The target is a phosphoglycerate mutase-like protein from the Saccharomycetales yeasts. The site combines its N-terminal tail with nearby helices and loops, a surface where hydrophobic and charged side chains sit close together.

Target sequence: MSLLIPTAQDYKDARAGYDLLPAYRESLEQRRHEKTDEGKPKFGWEFSVEPGFFHQSDDSTDDLNFNYATHDFGRKEPWDELTARLARLNGQSATTKYKLLFLARHGQGFHNVIVSKYGSAEWHRKWHRLGRDGDVEYAPDPRLTRLGEAQGRENHAVWRAQLAAGCPLPTRYVASPLQRSCNTLLLTMGGLWPENTAVEVVESVREIIGYHLCNKRSTKTQILERFSSHGFVTEPGFTEEDELYTEQEEKFDDMCFRMNGFLQRAFDEWDDSVLNVTSHGGTIKCLLAVVGHRNFTISTGGMIPVVVKATRTQERL

Starting minibinder, 67 residues: MEYFLFTDEEILEYFSQYSGEELLKLAKKSIDAYRENGDQEAYYLFALIAEYFFLSGDEELYRALIS

Nothing here comes from a binding experiment: every structure and outcome is a prediction. Each step edits the template, meaning the best design so far. Target residues are labelled as such, and all others belong to the binder.

## Step 1: F4→L and F54→Y

F4, in the binder's opening loop, rests on target V113 and T145, while F54 in helix 3 lies against target R153. The pair is predicted to be advantageous, and both edits enter the template.

L4 keeps both partners and adds a backbone-to-backbone hydrogen bond with target R146, as F6 loses its own bond to that residue. Y54 stays on target R153, and L5, Y44 and L48 gain contacts. The smaller leucine may let the loop settle better, though the two edits cannot be separated.

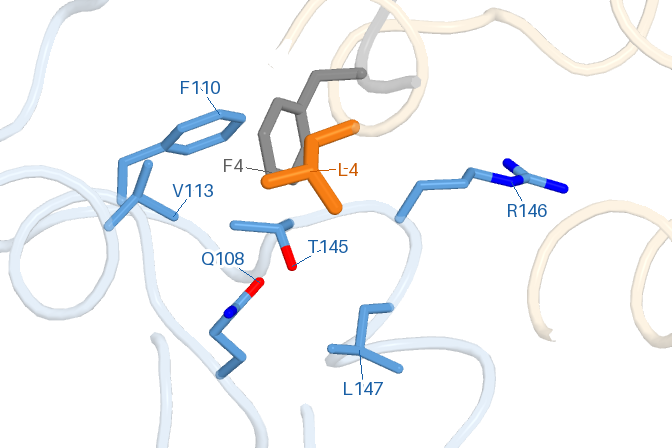
F4→L near target V113, T145 and R146, with the old side chain gray, the new one orange and target residues blue. Here and below, any dashes link polar atoms that lie close in one sampled model; some don't hold up in repeat predictions, and the text doesn't count them.

## Step 2: L4→M and Y44→F

L4 touches target V113 and T145 and bonds to the backbone of target R146. Y44, in helix 3, sits on target L147. The prediction is that these edits are severely damaging, so the template stands.

M4 contacts target F110 and V113, giving up target T145 and the backbone bond, and F44 finds no lasting partner. Leucine's branched shape, the tyrosine hydroxyl or both may help seat this region.

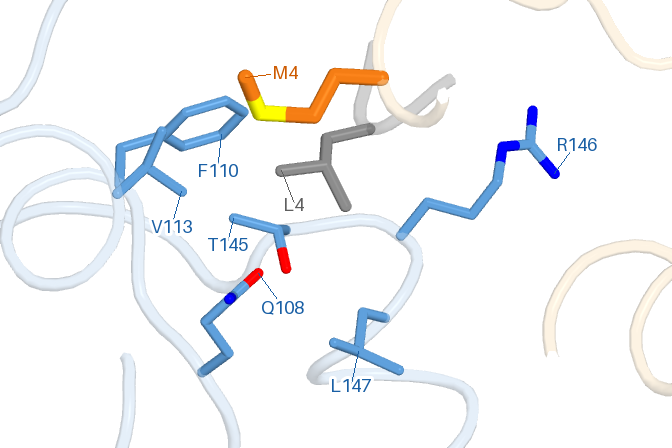
L4→M among target F110, V113, T145 and R146.

## Step 3: F6→Y and Y43→L

Loop residue F6 only grazes target R146. Y43 in helix 3 contacts target L3, I5 and L147 and hydrogen-bonds to the backbone of target L3. This combination is predicted to be damaging and is dropped.

Y6 behaves much like F6, but L43 retains only target L147. The likelier cause is losing the tyrosine's hold on the target's tail, since leucine is shorter and has no hydroxyl.

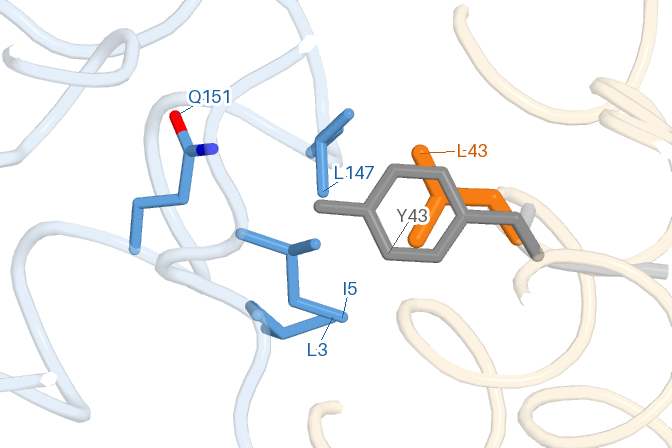
Y43→L beside target L3, I5 and L147.

## Step 4: L4→F and F6→M

Phenylalanine returns in place of L4, which engages target V113, T145 and R146, and methionine replaces F6, which brushes target R146. Together they are predicted to be damaging, and neither is kept.

F4 holds only target V113. M6 gains a backbone hydrogen bond to target R146, but the one from position 4 disappears, and L5 leaves target F110. This again suggests that the loop fits better around leucine.

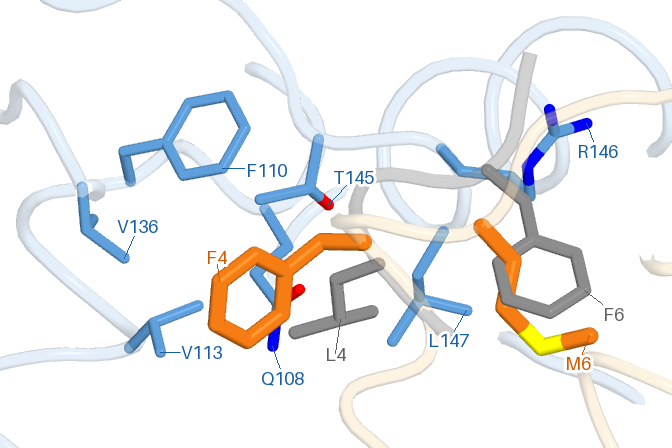
F4 and M6 from the edits L4→F and F6→M, near target F110, V113 and R146.

## Step 5: L5→M and R63→D

L5 in the opening loop leans on target F110, whereas R63 in helix 4 has no persistent contact. The edits are predicted to be advantageous, and both carry forward.

M5 still meets target F110 and D63 still lacks a partner, so the contacts do not explain the gain. Charge might contribute, since R63 lies near the similarly positive target R160 in the starting design.

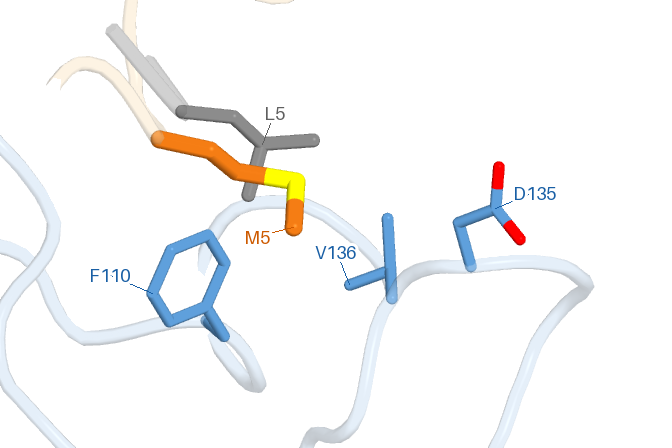
L5→M next to target F110, D135 and V136.

## Step 6: F6→Q and R35→K

F6 skims target R146, and R35 in helix 2 has no stable partner at this stage. Changing both is predicted to be damaging, which leaves the template as it is.

Q6 makes only glancing contact with target R146, as does K35 with target I5. The interface offers no clear reason for the decline.

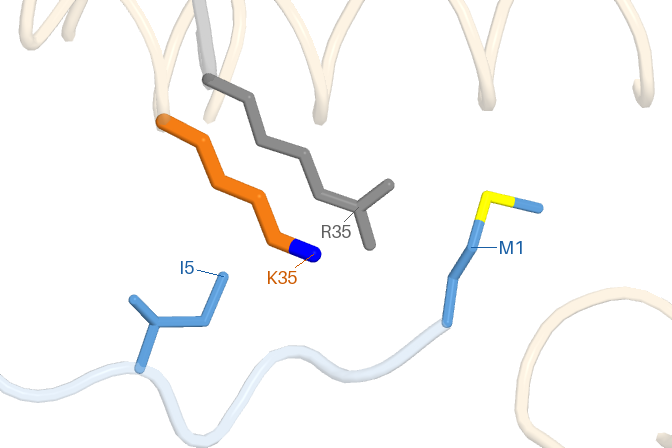
R35→K near target M1 and I5.

## Step 7: F46→H and I66→L

F46 in helix 3 covers target M1 and L3, and I66 in the closing loop rests against target E154. A damaging effect is predicted, so both edits are discarded.

H46 hardly reaches either tail residue, and K28 loses target M1. L66 keeps target E154 and adds target L3. Suspicion falls mainly on histidine, a smaller, more polar ring facing two hydrophobic side chains.

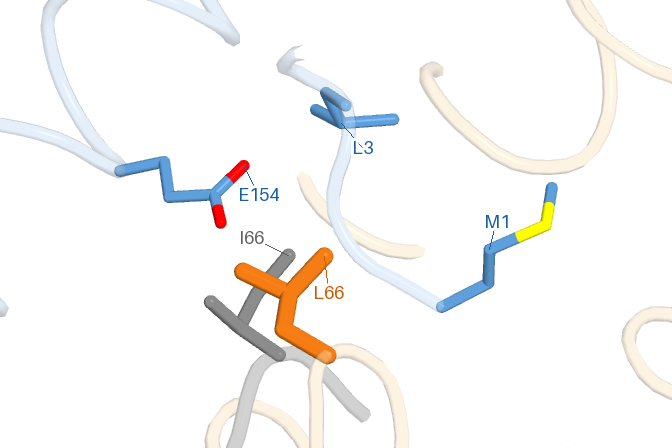
I66→L with target M1, L3 and E154.

## Step 8: I31→Y and L48→V

I31 in helix 2 contacts target M1 and I5, and L48 in helix 3 touches target R146. This pair is predicted to be advantageous and joins the template.

Y31 keeps both contacts and adds a hydrogen bond to the backbone of target S2, while V48 still reaches target R146. L4 gains target L147, and F6 and E51 engage target R146 more fully. Tyrosine plausibly helps pin the tail, although the smaller valine could also let the surfaces close up.

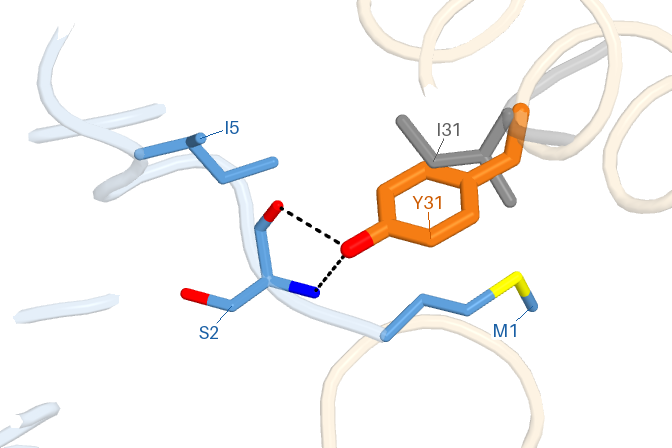
I31→Y alongside target M1, S2 and I5.

## Step 9: E51→M and I66→L

E51 in helix 3 forms salt bridges with target R146 and R153 and touches target A150, with the like charge of target E149 nearby. I66 contacts target L3 and E154. The result is predicted to be strongly damaging and is not retained.

L66 keeps the same partners. M51 lies on target A150 and R153 but cannot form salt bridges, and F6 and V48 lose their interactions with target R146. A new hydrogen bond from Y54 to target R153 apparently cannot replace the missing charge.

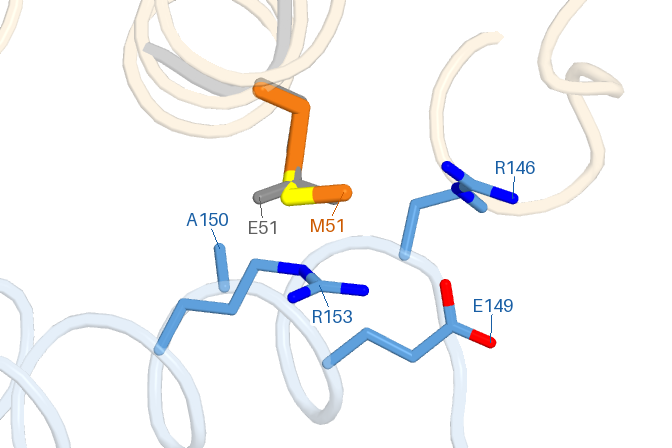
E51→M facing target R146, E149, A150 and R153.

## Step 10: E51→M and L65→M

The glutamate bridging target R146 and R153 is replaced again, now along with L65 in helix 4, which touches target M1 and shares a backbone hydrogen bond with it. These edits are predicted to be damaging, and the template is unchanged.

M65 preserves both interactions. The salt bridges vanish again, and F6, I11 and V48 lose interactions with target R146. Two declines sharing E51→M suggest that its charge is worth more than any repulsion from target E149 costs.

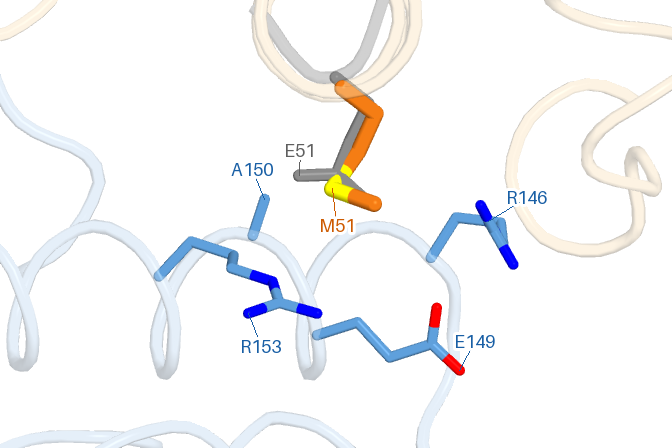
E51→M with target R146 and R153 and their neighbours.

## Step 11: I66→L and S67→A

At the binder's C-terminus, I66 sits on target L3 and E154, and S67 makes a backbone-to-backbone hydrogen bond with target M1. The edits are predicted to be tolerated, but with no real gain they are not adopted.

L66 adds target S2, while A67 has no lasting contact. Either the changes offset each other or this end is forgiving. That points toward the partner edits as the main problem in steps 7 and 9.

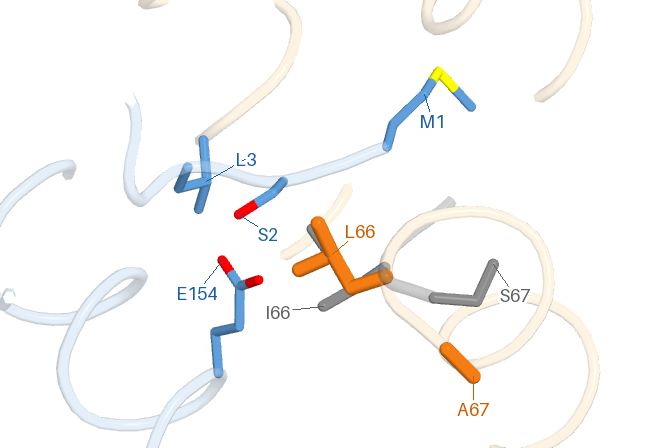
I66→L and S67→A near target M1, S2, L3 and E154.

## Step 12: R35→I and L65→V

R35 now rests on target I5, and L65 holds target M1 through packing and a backbone bond. Predicted to be tolerated, the pair comes out about level with the template and does not replace it.

I35 only brushes target I5, and V65 touches target M1 without the hydrogen bond. As in step 11, a single backbone bond to the tip of the tail appears dispensable.

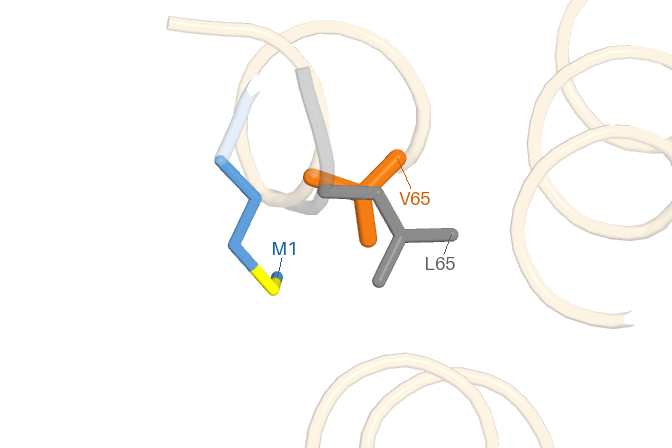
L65→V beside target M1.

## Step 13: L4→W and I11→Q

L4 nestles among target V113, T145 and L147 and bonds to the backbone of target R146, an arginine that I11 in helix 1 also contacts. The two edits are predicted to be heavily damaging and are left behind.

W4 trades all of leucine's contacts for target F110. Q11 hydrogen-bonds to target R146 and Y44 to target Q108, but V48 and E51 no longer pack against the arginine. Tryptophan is probably too bulky for this niche, though glutamine may share the blame.

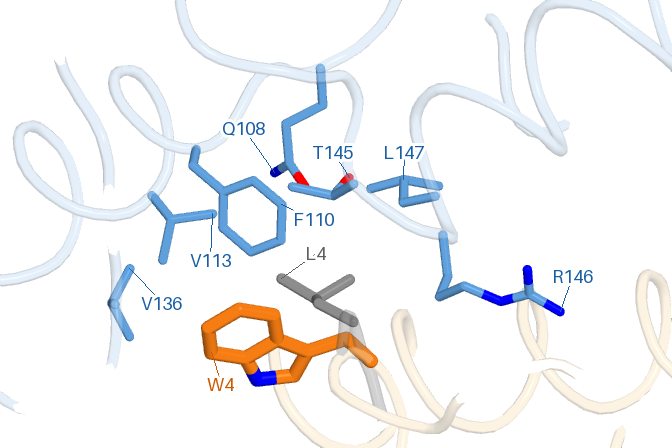
L4→W among target F110, V113, T145, R146 and L147.

## Step 14: I11→M and R35→N

I11 lies against target R146, and R35 against target I5. Here the predicted effect is damaging, so the template keeps both residues.

M11 still meets target R146, but V48 does not. N35 has no regular partner, and nearby Y31 loses both target I5 and its bond to target S2. Some of the cost may therefore be indirect, through a looser hold on the tail.

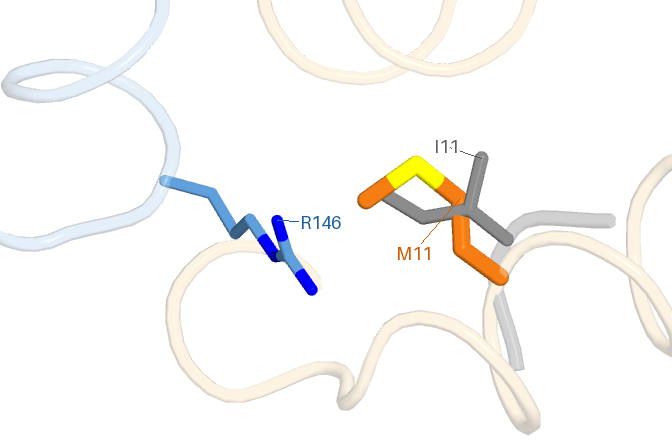
I11→M against target R146.

## Step 15: T7→F and Y54→F

T7 in the opening loop has marginal contact with target R146, and Y54 lies on target R153. This step is predicted to be very damaging, and neither edit survives.

The binder cannot be placed reliably on the target, so there are no new contacts to interpret. Since F54 contacts the target in the starting design, T7→F is the more likely culprit, but only tentatively.

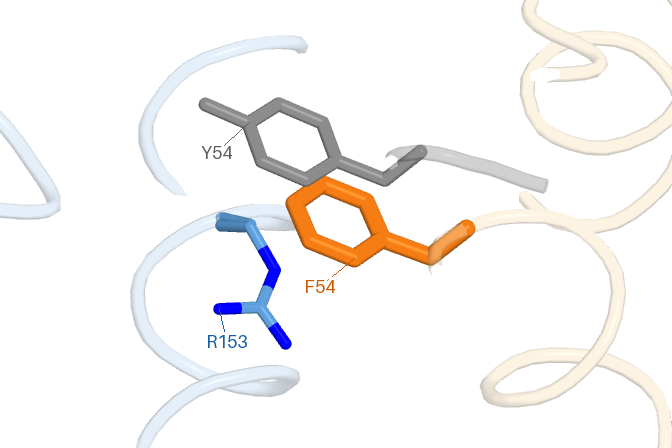
Y54→F next to target R153.

## Step 16: D8→E and Y62→Q

D8 in helix 1 forms a salt bridge with target R146, while Y62 in helix 4 lightly touches target R153 and E154. Replacing them is predicted to be severely damaging, and the template stays.

E8 bridges to both target R146 and R153 but approaches the negative target E149, and Q62 just grazes target R160. E51 loses packing on target R146 and A150, and Y31 loses its hydrogen bond. The longer acid may disturb the charged cluster, or the missing ring may alter how the binder sits.

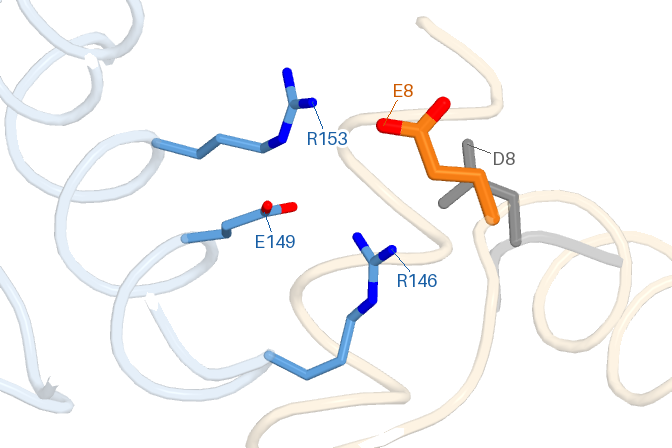
D8→E near target R146, E149 and R153.

The best design overall comes from step 8 and carries F4→L, L5→M, I31→Y, L48→V, F54→Y and R63→D. Together these edits are predicted to be highly advantageous over the start, with a confidently modelled interface.

Final sequence: MEYLMFTDEEILEYFSQYSGEELLKLAKKSYDAYRENGDQEAYYLFAVIAEYFYLSGDEELYDALIS

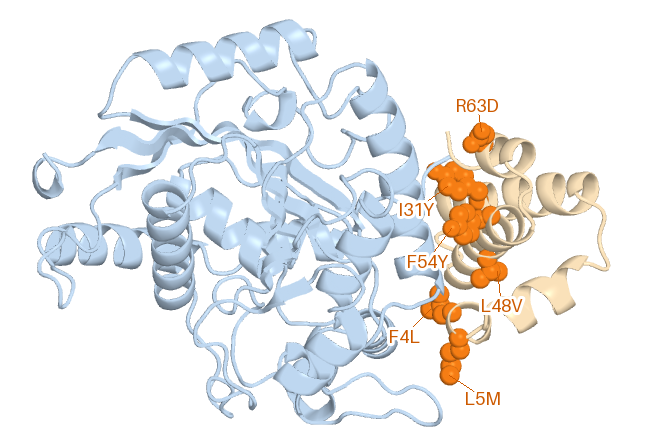
The final complex, with the target pale blue, the binder pale orange and side chains that differ from the start as orange spheres.

The predictions favor a binder that holds three areas. In the opening loop, they prefer leucine at position 4, fitting against target V113, T145 and L147, with hydrophobic M5 on target F110. Along the target's tail, they favor aromatic residues: Y31 and Y43 for packing plus hydrogen bonds to its backbone, and F46 for nonpolar cover. Around target R146 and R153, they favor the acids D8 and E51, supported by packing from I11, V48 and Y54.

Positions 65 to 67 appear to accept conservative edits. With the caveat that every edit comes paired, the predictions argue against aromatics or methionine at position 4, a neutral residue at 51, and giving up Y43 or F46. They also discourage adding a hydrogen bond or salt bridge at the expense of the packing around target R146.